Mutating a nanobody against a Carboxydocella DUF4911 protein

The target was a DUF4911 domain-containing protein from Carboxydocella. Its binding site lay mostly across beta strands, where aromatic and aliphatic side chains mixed with polar ones.

Target sequence: MAKRYRGQGGVSTVRPGGHPEEVFLKIKIAPGCIRYLKNILEGYEHLAFMVPLNGREGIVALHTTSSLKNNLIAVLENLPFPVVFLYD

Starting nanobody: QVQLQESGGGLVQAGGSLRLSCAASGTIDNIVFTGWYRQAPGKERELVAGIIESGSTNYADSVKGRFTISRDNAKNTVYLQMNSLKPEDTAVYYCAVLRLEDESSYRLRYYWGQGTQVTVSS

Modelled complex:
Amino acid sequence: MAKRYRGQGGVSTVRPGGHPEEVFLKIKIAPGCIRYLKNILEGYEHLAFMVPLNGREGIVALHTTSSLKNNLIAVLENLPFPVVFLYD
Amino acid sequence: QVQLQESGGGLVQAGGSLRLSCAASGTIDNIVFTGWYRQAPGKERELVAGIIESGSTNYADSVKGRFTISRDNAKNTVYLQMNSLKPEDTAVYYCAVLRLEDESSYRLRYYWGQGTQVTVSS
């Protein structure tokens, strides 16, 4: 699980409302499907933003939030092409 | 190691404009994403605008049509042009980059600037 912030000494670092964890979900898809996935995600304006990591191998990161991560996974699992989830 | 220096914040009247700058230095190869985030008192930090290496951009709904992110590769600097500013845009604005630290495992790491205050008066 990605770590974003931890508290530090001195002044309270209780960020008002907390720090929502920014998450990247790494996936592998067929390289020819990258543009198609990008277009699909643009239809879900708030869901995710694609960050290519290796276009030749179809490796991308999807920038989302902790609150939307499960929704993003559901969309990816219902795509008309295979998606391989990559873990660290 | 990436160091980020923000500048361009300040006090401005509603309807005015500011341009924020984020200059990157250090190990700046393999930056795959640069983003402007903001955090207002009592609120969570939010992504305002982002840009990837290809030049594709992403914006929060609250700023679409008013803010523009752009990049000057010669200066290793990313800008946020903020037009038609509103009091609700008042926040500390942070520049962040996401660097691909290890291509074999695709390990990613954020680097953050110190933040710059933007205050929009009515």

Numbering runs sequentially along each chain and follows no antibody scheme. Every structure and every verdict on binding here was computed rather than measured.

At the start, the nanobody's CDR1 and CDR2 loops rested around the target's Phe49 and Val51, while CDR3 covered its Phe24, Lys26, Leu53 and Ile59. Each mutant was made from the best design so far, called the parent.

The predicted affinity of the L100I mutant, set against the parent, came out about even. In CDR3, leucine had only grazed the target's Leu53, and isoleucine packed against it. Elsewhere, binder Leu47 gained contact with target His63 while binder Tyr110 lost its hydrogen bond to that residue, perhaps cancelling any benefit. The parent stayed.

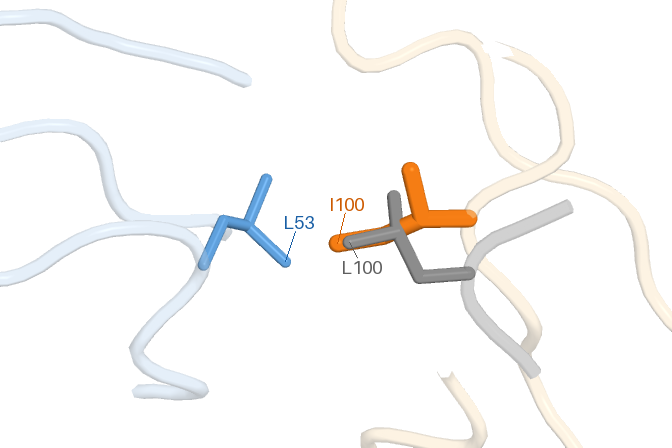
L100I beside target Leu53, with the old side chain in gray, the new one in orange and the target in blue. The close-ups each come from a single predicted structure, whose polar contacts are dashed; only those that persist from model to model count as bonds in the text.

Given N58M, the model expected diminished binding. Asn58 in CDR2 had rested on the target's Phe49, and the mutant could not be placed reliably. The longer methionine may have fitted poorly beside that ring.

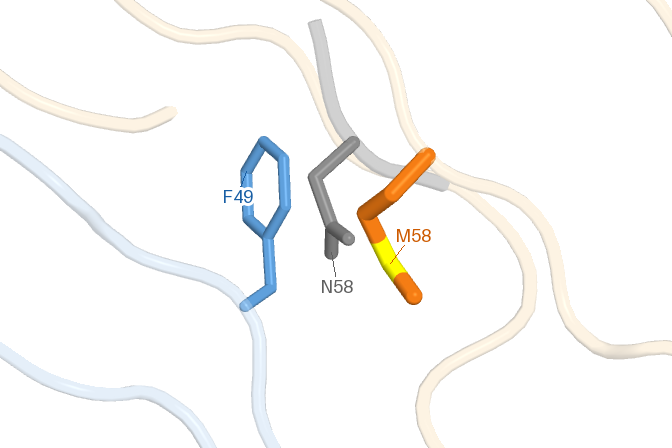
N58M beside target Phe49.

On a quick computational pass, S56I seemed binding-neutral. Isoleucine gave this CDR2 position a contact with target Phe49, where serine had no lasting partner, but the binder's Arg45 lost its hydrogen bond and packing with target His19. The mutation was not kept.

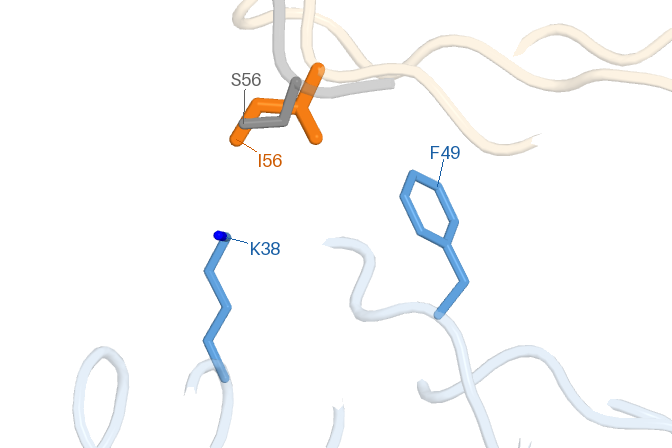
S56I with target Lys38 and Phe49.

The modelled affinity of L108H came out far behind the parent's. Leu108 in CDR3 had nestled among the target's Phe24, Lys26 and Leu53, and no dependable binding arrangement emerged with histidine. A polar ring was probably a poor substitute on this largely greasy patch.

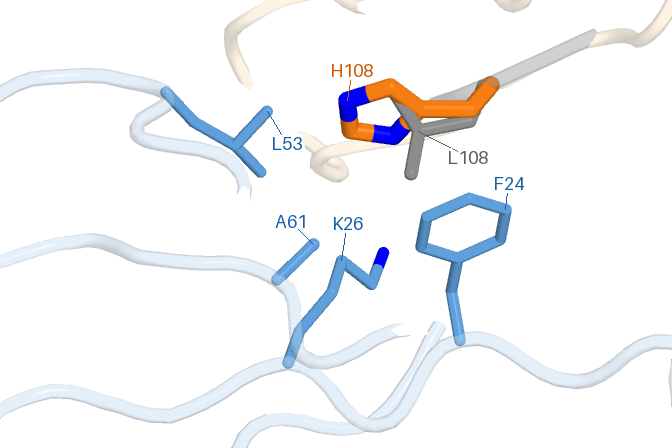
L108H laid onto the parent's pose, with target Phe24, Lys26, Leu53 and Ala61.

Given F33M and S56G together, the model expected improved binding, and this mutant became the parent. In CDR1, methionine kept phenylalanine's contacts with target Phe49 and Val51 but gave up His63, which the binder's Leu47 now met. Gly56 in CDR2 just brushed target Phe49. A flexible side chain at 33 may have settled more easily on the strands, though either mutation could have been responsible.

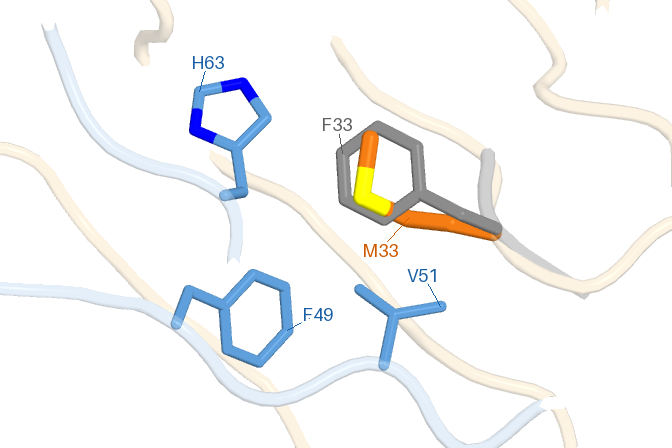
F33M with target Phe49, Val51 and His63.

N58F with E101A seemed to hurt predicted binding badly. The mutant had no settled position on the target. Glu101 in CDR3 had made no steady contact, whereas Asn58 had leaned on target Phe49, so crowding by the new ring was a plausible cause, though the pair left that unproven.

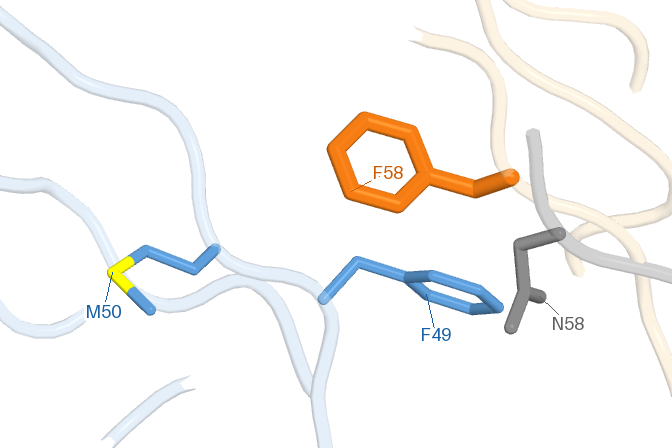
N58F with target Phe49 and Met50.

The computed affinity of the G56Y, N58F and Y106M mutant fell far behind the parent's. It added aromatic bulk to CDR2 near target Phe49 and removed a well-connected CDR3 tyrosine. That residue had packed against the target's Leu53, Asn54 and Ile59, with a hydrogen bond to Asn54 and a backbone one to Lys26. No trustworthy complex emerged, and the blame could not be divided.

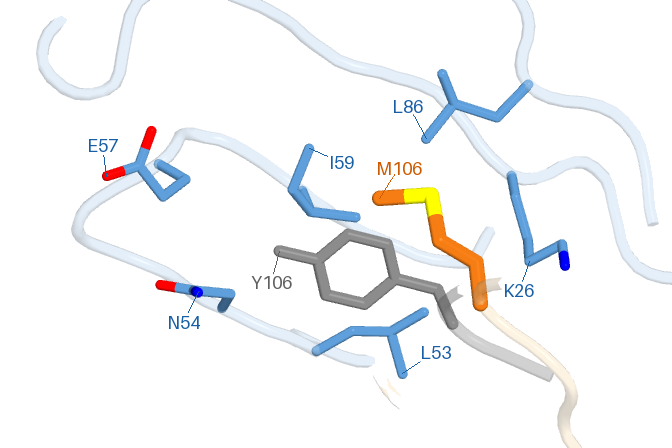
Y106M laid onto the parent's pose, with target residues including Lys26, Leu53, Asn54 and Ile59.

With S105T, the model expected essentially unaltered binding, and the parent stayed. Serine and threonine at this CDR3 position both only skimmed target Lys26, so the extra methyl group apparently found little to do. The nanobody shifted, and its framework Tyr94 lost contact with target His19.

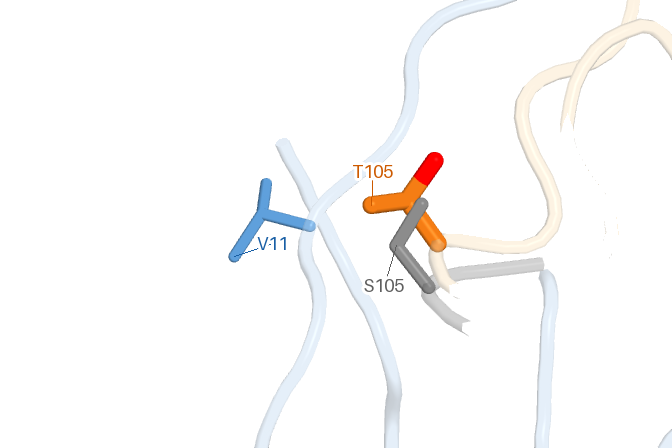
S105T with target Val11.

G56F with Y106F seemed to hurt binding in the prediction. The nanobody shifted, and its Phe56 lay against target Lys38, whereas glycine had been near Phe49. Binder Phe106 preserved the tyrosine's packing and backbone hydrogen bond but lost the bond to target Asn54. That suggested a role for the hydroxyl, although the new CDR2 ring could also have caused the drop.

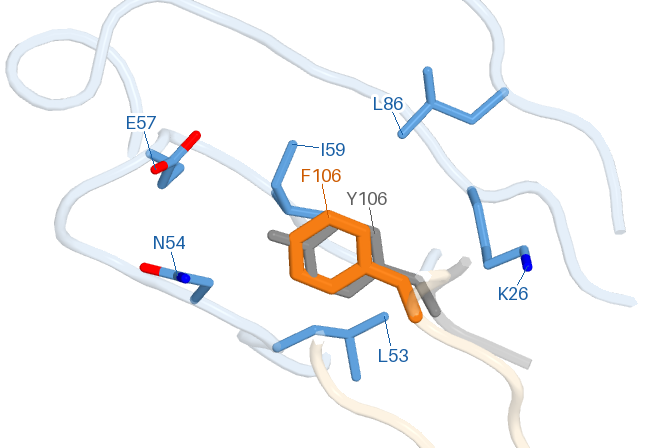
Y106F with target residues including Lys26, Leu53, Asn54 and Ile59.

The predicted affinity of Y110L came out ahead, making it the new parent. Tyrosine at this CDR3 position had touched the target's Glu22 and Phe24, and leucine kept only Phe24. The nanobody moved so that its Met33 also reached Phe24 and its Tyr37 packed against target His63. The smaller hydrophobic side chain may have let these neighbours sit closer.

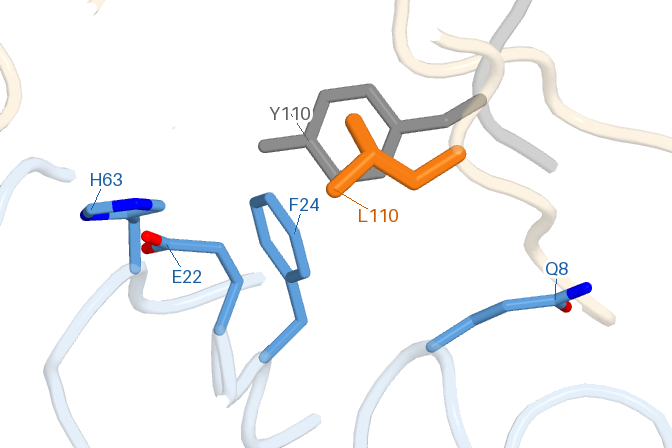
Y110L with target Gln8, Glu22, Phe24 and His63.

Given L100Y, the model expected greatly diminished binding. Leu100 had made only glancing contact with target Leu53, so lost packing hardly explained why the mutant could not be placed with confidence. Since isoleucine had been tolerated, tyrosine was perhaps too large or too polar for this part of CDR3.

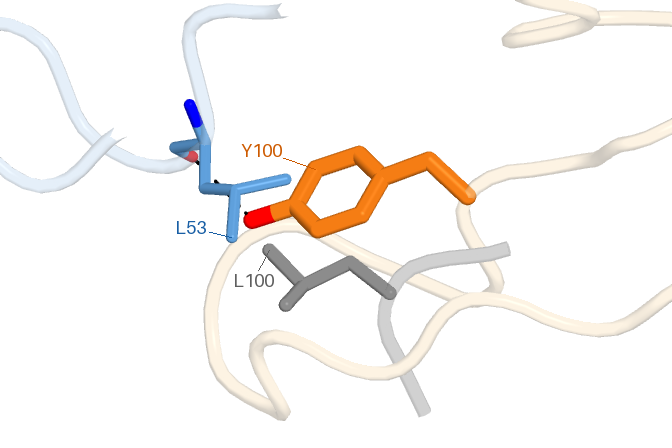
L100Y beside target Leu53.

D29S, V32A and L100I together seemed to help predicted binding, and all three passed into the new parent. In CDR1, position 29 had no steady target contact before or after, while shrinking Val32 reduced its packing on target Val51 and Leu53 to a light touch. Ile100 now pressed on Leu53, and the binder's Leu108 and Trp112 gained target Pro20 and Gly17, respectively. L100I alone had been neutral earlier, so any benefit from it probably depended on other changes.

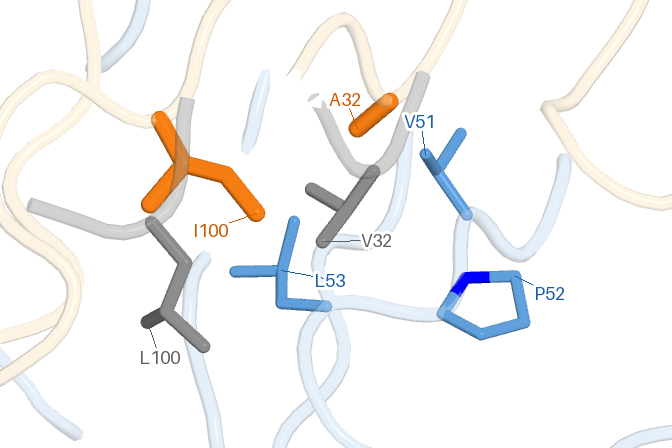
V32A and L100I with target Val51, Pro52 and Leu53.

Set against that parent, the modelled affinity of G50D with L108Y came out far behind. Gly50 in CDR2 had sat just within reach of target Phe49, and Leu108 had packed on target Pro20 and Leu53. The mutant's placement was uncertain, but either a charge beside the aromatic ring or extra bulk in the leucine's space could have disrupted the fit.

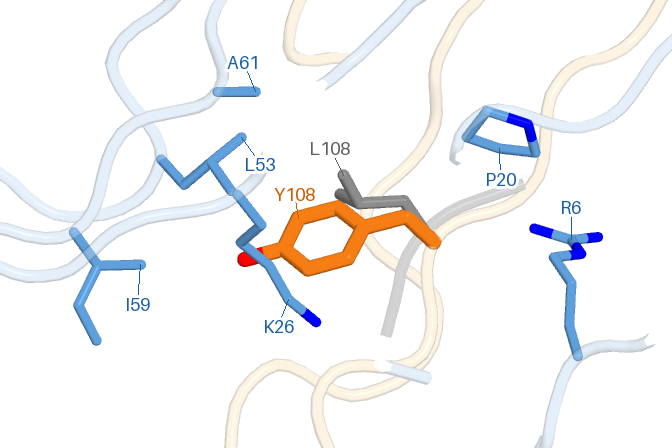
L108Y laid onto the parent's pose, with target residues including Pro20, Lys26 and Leu53.

For A32V, R107I and L108K, the model expected much weaker binding and found no convincing complex. Valine restored the original CDR1 residue, and Arg107 in CDR3 had only brushed target Lys26 and Asp88. The likeliest culprit, though not isolated, was Lys108, which put a positive charge where leucine had met the target's nonpolar Pro20 and Leu53.

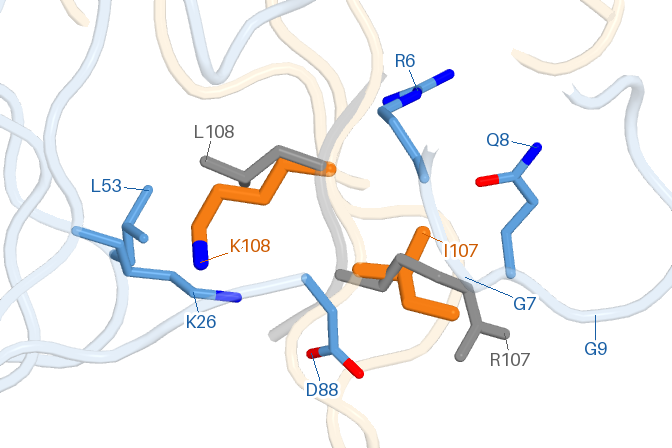
L108K and R107I laid onto the parent's pose, with target residues including Lys26, Leu53 and Asp88.

On a quick pass through the model, L98Y with R107T seemed to hurt binding. Leu98 in CDR3 had rested on target Pro20 and Phe24, but the mutant docked differently, with Tyr98 against target Ile40 and Pro80. Position 107 traded its faint contacts for another with target Asn39. The larger residue at 98 may not have fitted the original site.

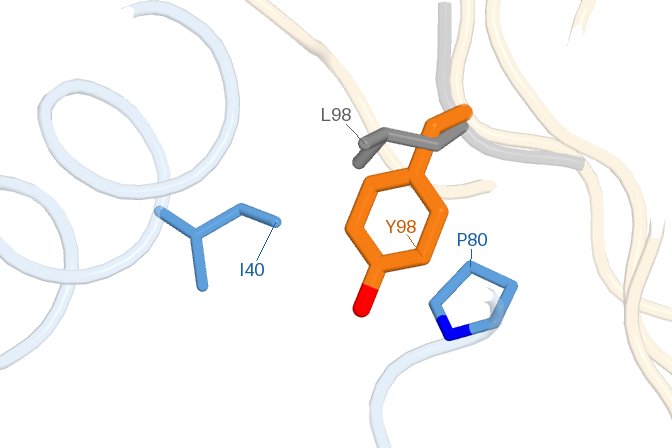
L98Y with target Ile40 and Pro80, the old binder laid onto the new pose.

The computed affinity of N58I came out far behind the parent's. Asparagine's contact with target Phe49 gave way to an uncertain placement of the whole nanobody. Like methionine and phenylalanine, isoleucine was hydrophobic, suggesting that this CDR2 position preferred something small and polar despite its aromatic neighbour.

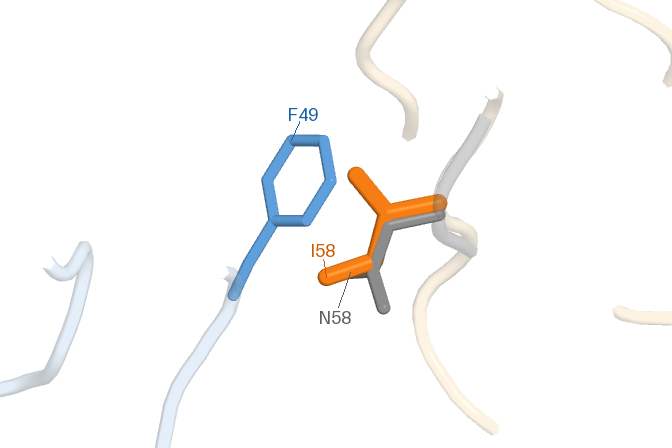
N58I laid onto the parent's pose, beside target Phe49.

Given G50S and Y106F, the model expected sharply diminished binding. Serine added a side chain near target Phe49, phenylalanine removed the hydroxyl that had apparently bonded to target Asn54, and no reliable complex formed. Both positions had featured in earlier setbacks, but neither was changed alone.

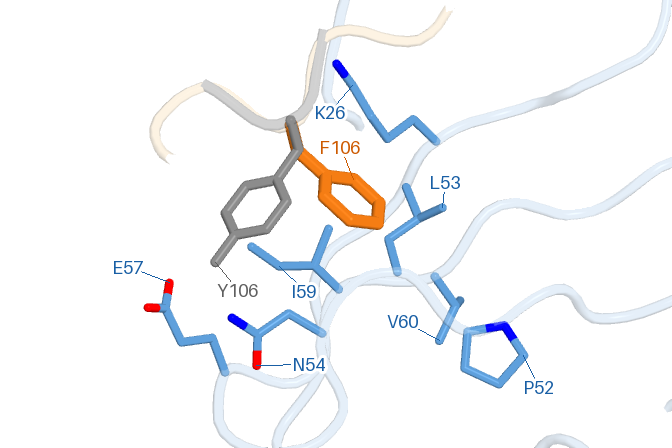
Y106F laid onto the parent's pose, with target residues including Lys26, Leu53, Asn54 and Ile59.

The best design overall carried D29S, V32A, F33M, S56G, L100I and Y110L. Its predicted binding was far better than the starting nanobody's, and its interface was modelled with confidence.

Final sequence: QVQLQESGGGLVQAGGSLRLSCAASGTISNIAMTGWYRQAPGKERELVAGIIESGGTNYADSVKGRFTISRDNAKNTVYLQMNSLKPEDTAVYYCAVLRIEDESSYRLRLYWGQGTQVTVSS

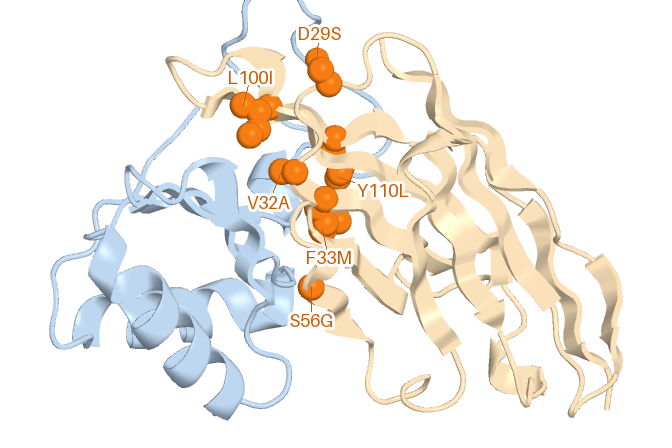
The final complex, with the target in pale blue, the binder in pale orange and the side chains that differ from the start as orange spheres.

The predictions favored moderately sized hydrophobic side chains over the target's nonpolar surface. Binder Met33 spanned target Phe24, Phe49 and Val51, and binder Ile52 covered Phe49, Val51 and Pro52. In CDR3, Leu98 and Leu110 met target Pro20 and Phe24, while Ile100 and Leu108 met target Leu53. Polar groups had their places too, with binder Tyr106 hydrogen bonding to target Lys26 and Asn54, Tyr37 to target His63, and Asn58 resting on target Phe49.

The clearest things to avoid, by the same predictions, were hydrophobic replacements for binder Asn58, tyrosine at 100, and polar rings or charge in place of Leu108. More tentatively, since the evidence came from combined mutations, they favored keeping glycine at 50, leucine at 98 and the hydroxyl of Tyr106.